A tryptophan sits in a loop of the target, a Nudix hydrolase domain-containing protein from Actinomycetes, beside a largely hydrophobic surface formed by a helix and several strands. A nanobody directed at this site was varied through a series of mutants, each compared with the reference, meaning the best design up to that point. All structures were modeled, and the changes in binding are estimates that no experiment has checked.

Target sequence: MTGRTRPGPRAADARPAAVLILFGDGPDGPDVLLLERAAELRSHASQPAFPGGAADATDADRAATALREAAEEVGLDPAGVEVLAVASPLYLQASHYLVTPVLAWWHTPCAVAPVDLAETSFVSRVPLAELADPVNRVMLRYAQGGLLSPAFQVHGMLVWGFTAGILDILLRLGGWERPWNHTAVVDYPPNAPRDERHHR

Starting nanobody: QLQLVESGGGLVQAGGSMRLSCAASGFTRTTYVGWHRQAPGKQRELVAKIFIEFANYDDSVKGRFTISRDNTKNTVYLQMNSLKVEDTAVYYCAASNIDGVSRETYWGQGTQVTVSS

Here is the predicted structure of the unmutated complex.
């Protein structure tokens, strides 16, 4: 399972987007801001994500995109935020987005909450120590393909996909990662249909 | 509290290269470090910054300057290539702890870089 070339749509026509990876020092130590997007159907699992969204023509850059989206989604005051770094864009094949991670420091925290409950069900400052806690780290098995990927069970959320991938890398690069059990597996979605066709 | 030890600087011909260093025993992977410069009669401006392994540059130096971190030596470098006369300035290393409650920025003494034509 090594070095495989993956086909996909060309990134040249991908829609630009950004996510805000907002580090802070909250009451339970260093943390990162996550939100849960409101489910379109009540039968689906929660969809935790970093604040963020598609670029707007008025955005001066991708950092502006990330900060504008966070203000719109959870009422974040950008004056209390310092952008530390803008990482290289990541191509999301399934959605055709070119997503720029924006790493930032919350030097002056403000109250945050979902601005529109139809879009965002809640927002949480998640301590890095909880993300790094081995009991909260699991492998997720997708219904299609049977591939396993890292995921997090924190604050009543199952964090998976793109968001979990970023958190997994950041824990390692930042030196926060602790050894954890890669054989603890969670199936997603629960009770997936057995005869579903698999593409992608 | 961080005590920054800067090294490098001096006189170089246009088109030349130079490397600045900024070291502190208290640097960690999450110490935010930036290089700033102040040309005569101008305000101090950020030219490069690094957080963890992610580096960003001012447009005026992009493609010519490279900031890097060596965590085994607790040192951050600024490699300056294809130097221009307009790069002449006093260069300062600045660092801050991002995982603290208060923002504290520590500055080096500054080092002169002079680019001659």
């Amino acid at each position: 399972m090594t070095g495989r070339t993956r086909p996909g749509p060309r990134a040249a026509d991908a829609r630009p987007a950004a996510v805000l990876i907002l580090f802070g020092d909250g009451p339970d130590g260093p943390d990162v801001l996550l939100l849960e997007r409101a489910a379109e159907l009540r039968s689906h699992a929660s969809q935790p994500a970093f604040p963020g969204g598609a670029a707007d023509a008025t955005d001066a850059d991708r950092a502006a995109t990330a900060l504008r989206e966070a203000a719109e989604e959870v009422g974040l005051d950008p004056a209390g935020v310092e952008v530390l770094a803008v990482a290289s864009p990541l191509y999301l094949q399934a959605s055709h987005y070119l997503v720029t991670p924006v790493l930032a420091w919350w030097h002056t925290p403000c109250a945050v909450a979902p601005v529109d409950l139809a879009e965002t069900s809640f927002v949480s400052r998640v301590p890095l120590a909880e993300l790094a806690d081995p009991v909260n780290r699991v492998m997720l098995r997708y219904a299609q393909g049977g591939l396993l990927s890292p995921a997090f069970q924190v604050h009543g959320m199952l964090v998976w996909g793109f968001t979990a991938g970023i958190l997994d890398i950041l824990l390692r690069l930042g030196g926060w990662e602790r050894p954890w059990n890669h054989t603890a597996v969670v199936d997603y979605p629960p009770n997936a249909p057995r005869d579903e066709r698999h593409h992608r | 509290q961080l005590q920054l030890v800067e090294s490098g600087g001096g006189l170089v011909q246009a088109g030349g290269s130079m490397r600045l260093s900024c070291a502190a025993s208290g640097f960690t992977r999450t110490t935010y470090v930036g290089w700033h410069r102040q040309a005569p009669g101008k305000q101090r401006e950020l030219v490069a910054k690094i957080f963890i392994e992610f580096a960003n540059y001012d447009d005026s130096v992009k493609g010519r300057f490279t900031i890097s971190r060596d965590n085994t030596k607790n040192t951050v470098y600024l490699q300056m290539n294809s130097l221009k006369v307009e790069d002449t300035a006093v260069y300062y290393c600045a660092a801050s702890n991002i995982d603290g409650v208060s923002r504290e920025t520590y500055w080096g003494q500054g080092t002169q870089v002079t680019v001659s034509s």

Residues are numbered sequentially along each chain, without an antibody numbering scheme. In the starting model, the nanobody's CDR1 laid Thr30 against that tryptophan, Trp176, with Arg29 on target Gly174 and Tyr32 on target Leu84. In CDR2, Phe51, Ile52 and Phe54 covered hydrophobic residues, while Lys49 and Asn56 hydrogen-bonded to the backbone of a target strand. Ile98 in CDR3 rested on target Trp105.

The first mutant carried Phe54Met in CDR2, and computed binding went down sharply. The phenylalanine had nestled among target Ala87, Leu103, Leu170 and Leu173, whereas the methionine mutant could not be placed reliably on the target. Both side chains are hydrophobic, so this patch may need the breadth and rigidity of a ring.

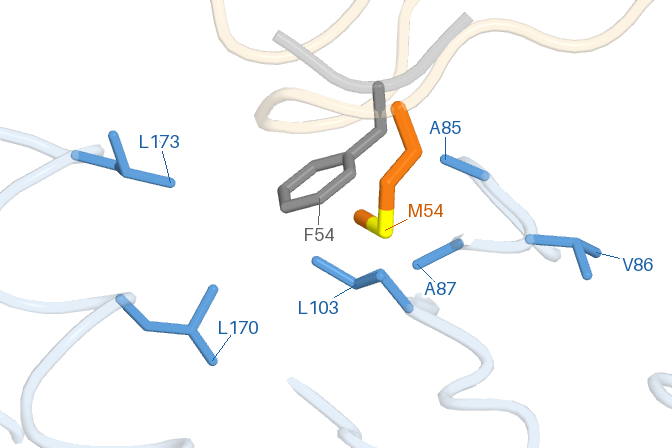
Phe54Met overlaid on the earlier pose, with the old side chain in gray, the new one in orange, and target residues including Ala87, Leu103, Leu170 and Leu173 in blue. Dashes in these pictures mark polar contacts in a single prediction; a bond that most other predictions lack is treated as absent in the text.

With Thr30Ile/Asn56Trp, computed binding dropped far below that of the starting design, and no dependable pose emerged. Thr30 had touched target Trp176, and Asn56 had lain along target Ala85 and Val86, hydrogen-bonding to the Val86 backbone. A bulky indole would probably disrupt that arrangement, but either swap could have been responsible.

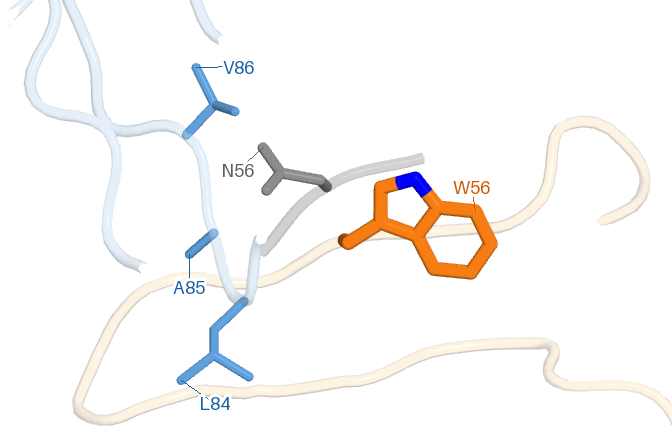
Asn56Trp beside target Leu84, Ala85 and Val86.

Ile52Leu, in CDR2, sent computed binding up and became the reference. Leucine leaned on Leu173 of the target helix just as isoleucine had, and nanobody Phe54 picked up a contact with target Met1. These contacts hardly explain the gain, though moving the side chain's branch farther from the backbone may have eased the fit.

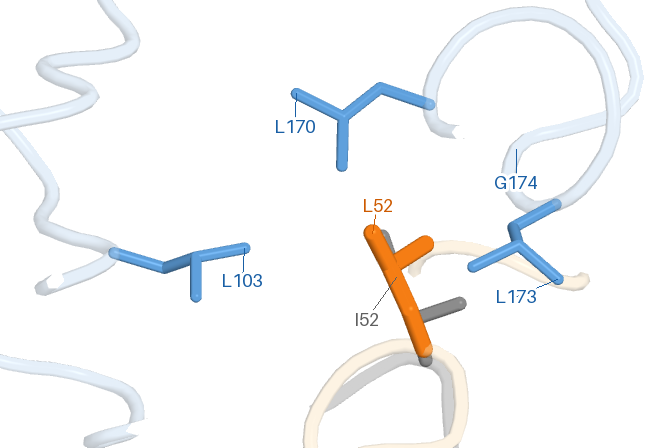
Ile52Leu with target Leu103, Leu170, Leu173 and Gly174.

Next came Ser96Arg/Val101Pro in CDR3, for which computed binding went up. Ser96 had had no lasting partner on the target, but the long, positively charged arginine formed a salt bridge with target Glu82. Proline, like the valine before it, only grazed target Asp25. The salt bridge is a plausible cause, although proline may also have stiffened the loop, and the swaps were never separated. Both were carried forward.

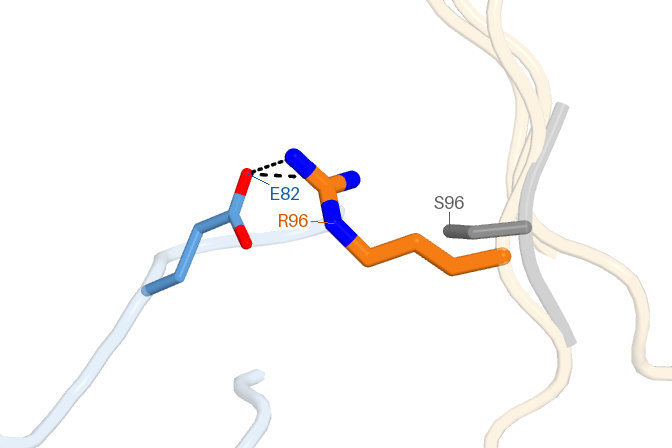
Ser96Arg and target Glu82.

Leu52Lys brought computed binding down steeply. Where leucine had rested against target Leu173, lysine left the nanobody without a convincing pose. Burying a charge beside hydrophobic side chains is costly, which likely accounts for the loss, and the reference kept its leucine.

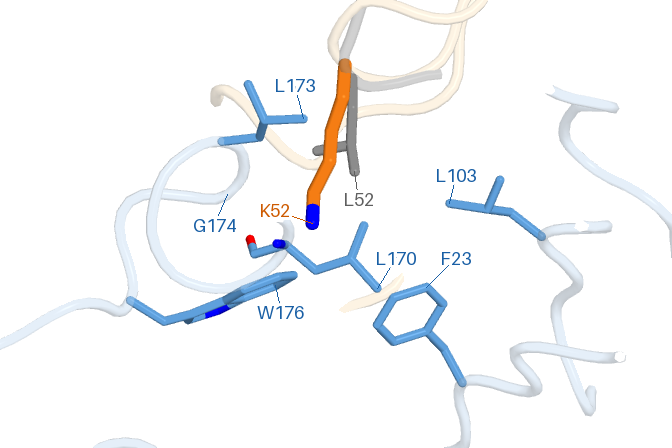
Leu52Lys overlaid on the earlier pose, near target Phe23, Leu103, Leu170, Leu173 and Trp176.

The CDR1 swap Tyr32Leu left computed binding about level and was not adopted. Tyrosine had lain against target Leu84, while the shorter leucine merely brushed it and Glu82. Nanobody Ile98 gained contact with Leu84, and Lys49 traded its packing there for a backbone hydrogen bond. Such adjustments may have offset the losses, which included the bond from nanobody Arg29 to the backbone of target Arg172.

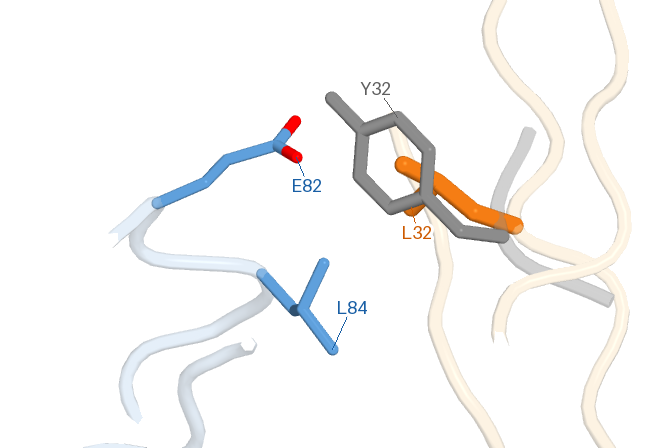
Tyr32Leu next to target Glu82 and Leu84.

For Arg29Asn/Phe54Tyr, computed binding went down a long way. Arginine had hydrogen-bonded to the backbone of target Arg172 and Leu173, near the end of the helix. Asparagine kept only the Leu173 bond and touched Gly174 instead of Gly175. Tyrosine retained the ring's contacts with target Ala87, Leu103 and Leu173, but brought a hydroxyl into nonpolar surroundings. Either the shorter reach at 29 or the added polarity at 54 could have been costly.

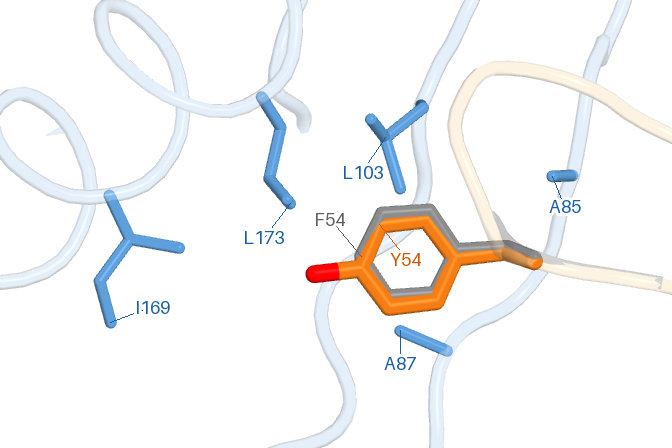
Phe54Tyr among target Ala85, Ala87, Leu103, Ile169 and Leu173.

Combining two CDR1 swaps as Thr30Ile/Tyr32Leu drove computed binding far down. Isoleucine still met target Gly174 and Trp176, and Leu32 again only skimmed the surface. Elsewhere, nanobody Arg29 lost target Gly175 and Ile98 lost target Phe23. Because Tyr32Leu alone had been neutral against the same reference, the comparison pointed to Thr30Ile, at least in this pairing. Its extra bulk may have nudged the neighboring loops out of place.

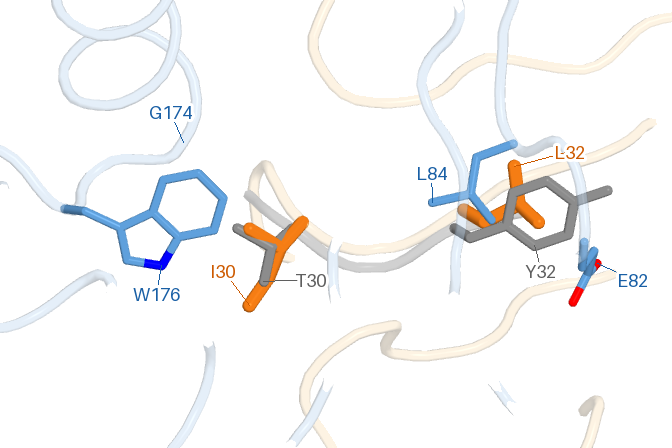
Thr30Ile/Tyr32Leu with target Glu82, Leu84, Gly174 and Trp176.

When Thr30Ser was tried, computed binding went up, making this mutant the reference. Serine gave up threonine's contact with target Gly174 but stayed on Trp176. That tryptophan also gained a contact with nanobody Ile98 and a hydrogen bond with Asp99. Removing a methyl group from CDR1 may thus have let CDR3 settle around the indole, an example of how a swap can act through its neighbors.

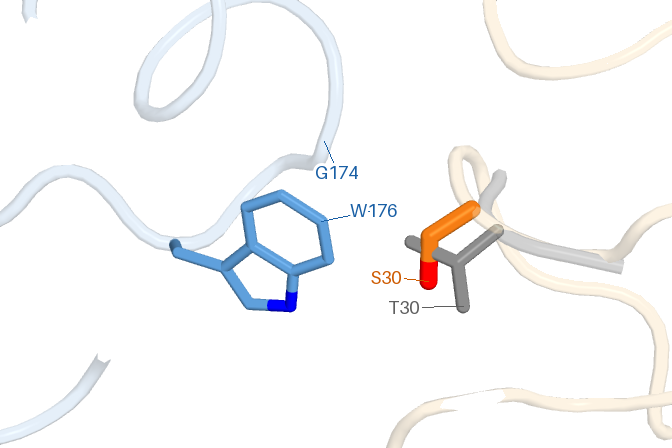
Thr30Ser beside target Gly174 and Trp176.

Phe54Trp/Asn56Asp, both in CDR2, took computed binding down. The larger ring kept the phenylalanine's partners and added target Met1 and Ala85, but aspartate made no stable contact, forfeiting the hydrogen bond to the backbone of target Val86. Unlike asparagine, a charged aspartate side chain cannot donate a hydrogen bond. That may explain the decline, though crowding by the new ring could not be excluded.

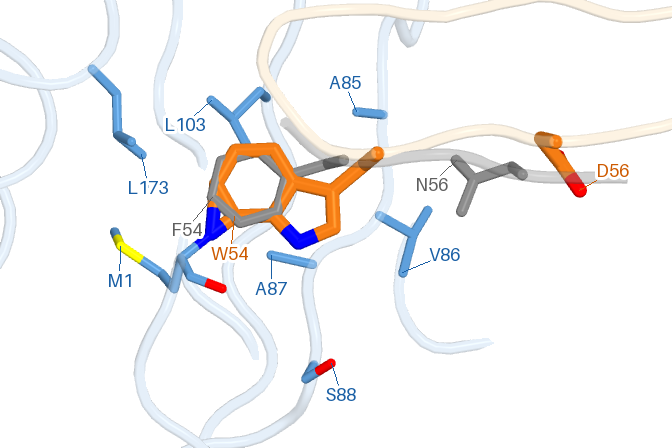
Phe54Trp/Asn56Asp with target residues including Met1, Ala85, Val86, Ala87, Leu103 and Leu173.

After Arg103Lys in CDR3, computed binding was essentially unchanged, and the reference kept arginine. Both side chains lay against target Asp25 and Trp105, and lysine also made a salt bridge with Asp25. The attraction of that pair may have done little more than repay the cost of stripping water from the charges.

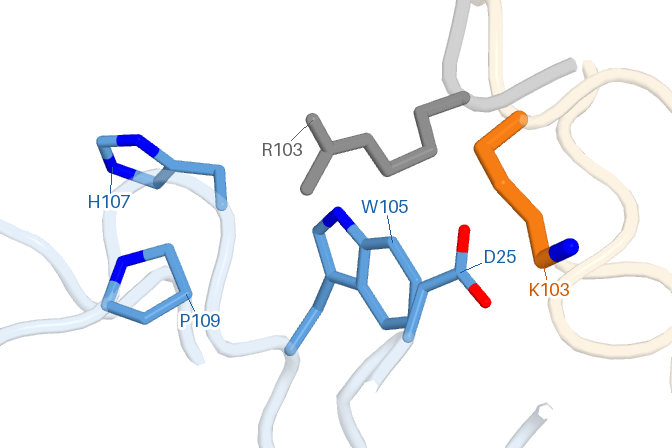
Arg103Lys near target Asp25, Trp105, His107 and Pro109.

In the Asn56Tyr/Asp99Phe mutant, computed binding went down. Tyrosine touched target Val83 and Val86 but lacked asparagine's backbone hydrogen bond. Phenylalanine exchanged aspartate's bond to target Trp176 for packing against Phe23, Gly24, Pro30, Leu128 and Trp176 itself. Meanwhile, nanobody Leu52 came away from target Leu173, and Ile98 from target Phe23 and Trp176. The new packing seemed to come at the expense of established contacts, though neither swap could be singled out.

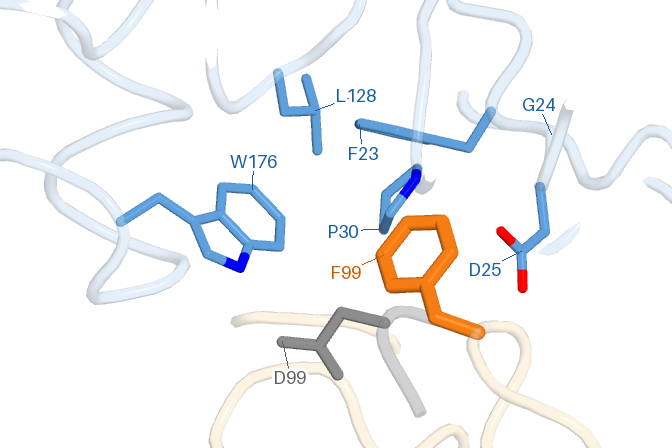
Asp99Phe among target Phe23, Gly24, Asp25, Pro30, Leu128 and Trp176.

Leu52Tyr pushed computed binding down by a wide margin. Leucine had contacted target Leu173, while tyrosine also reached Leu170 and Gly174 and hydrogen-bonded to the Leu170 backbone. However, nanobody Glu53 and Phe54 both lost their hold on Leu173, and Arg103 left target Trp105. The ring probably acted as a wedge, making its own contacts while displacing those around it.

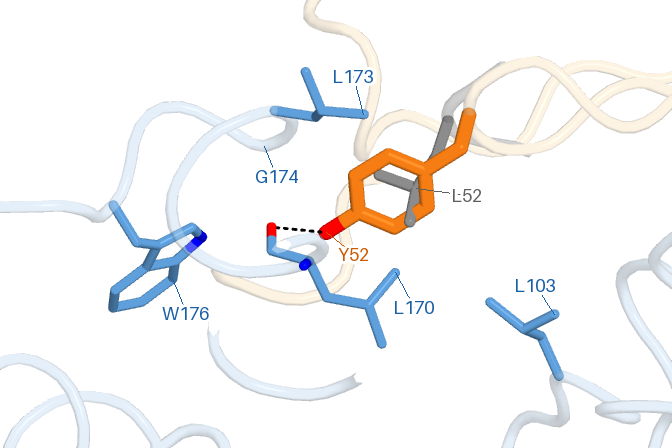
Leu52Tyr with target Leu103, Leu170, Leu173, Gly174 and Trp176.

With Asn56Leu alone, computed binding went down heavily. Leucine is close to asparagine in size, yet it only brushed the target strand from Val83 to Val86, and the backbone hydrogen bond disappeared. New polar links from nanobody Tyr32 and Lys49 to target Glu82 did not compensate. This suggested that the amide itself mattered, consistent with the declines in the double mutants that placed tryptophan, aspartate or tyrosine here.

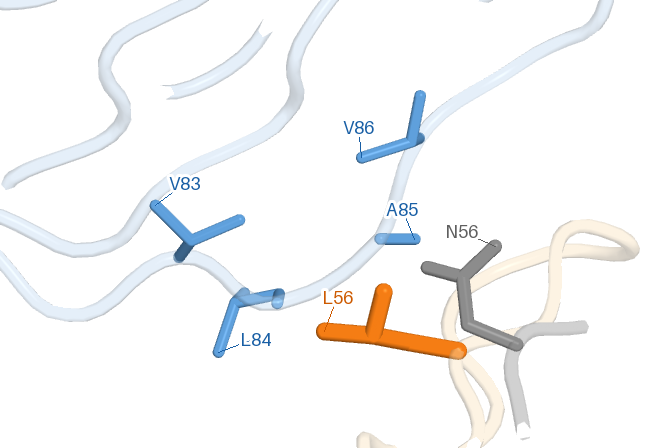
Asn56Leu along target Val83, Leu84, Ala85 and Val86.

The pair Phe54Pro/Asp99Ser sent computed binding far down, and no trustworthy pose was found. In the reference, Phe54 had covered target Ala87, Leu103 and Leu173, and Asp99 had bonded to target Trp176. Proline removes the aromatic surface and restricts the backbone, while serine is shorter than aspartate and uncharged, so both could have contributed.

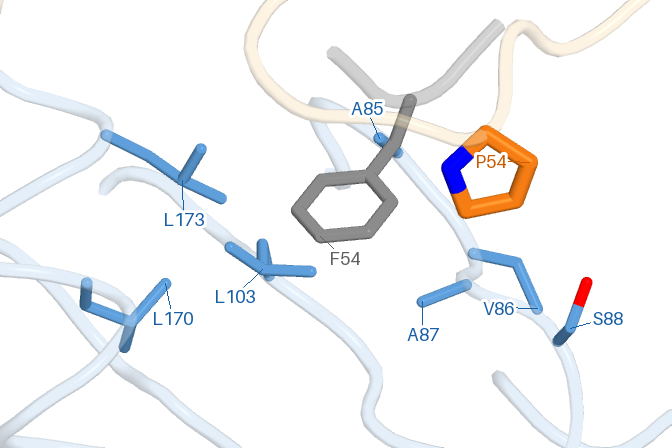
Phe54Pro overlaid on the earlier pose, with target residues including Ala87, Leu103, Leu170 and Leu173.

The best design overall was therefore Thr30Ser/Ile52Leu/Ser96Arg/Val101Pro. Its computed binding was far above that of the starting nanobody, and its interface was predicted with confidence.

Final nanobody: QLQLVESGGGLVQAGGSMRLSCAASGFTRSTYVGWHRQAPGKQRELVAKIFLEFANYDDSVKGRFTISRDNTKNTVYLQMNSLKVEDTAVYYCAARNIDGPSRETYWGQGTQVTVSS

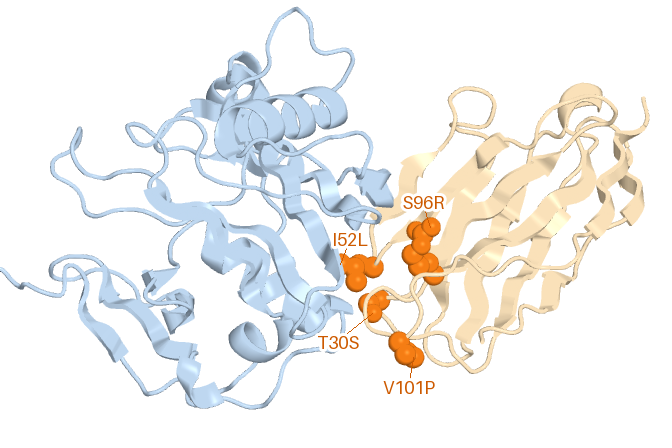
The whole final complex, with the target in pale blue, the nanobody in pale orange, and the side chains that differ from the start as orange spheres.

Against this target, the predictions favored a CDR2 that fitted the hydrophobic surface closely and hydrogen-bonded to the adjoining strand. That meant phenylalanine at nanobody position 54 over target Ala87, Leu103 and Leu173, leucine at 52 against Leu173, and asparagine at 56 for the Val86 backbone. Nanobody Lys49, Phe51 and Ile98 also belonged to the interface but were never varied. Around target Trp176, the models preferred a small serine at 30, with Ile98 and Asp99 alongside. They also favored arginine at 96 facing target Glu82, tested only together with proline at 101, and tolerated leucine at 32 or lysine at 103 as single swaps.

The predictions disfavored methionine at 54, a positive charge or a large ring at 52, leucine in place of the amide at 56, and probably added bulk at 30. Every mutant that replaced Phe54 or Asn56 had lower computed binding, and larger side chains brought no predicted benefit when their new contacts came with the loss of existing ones.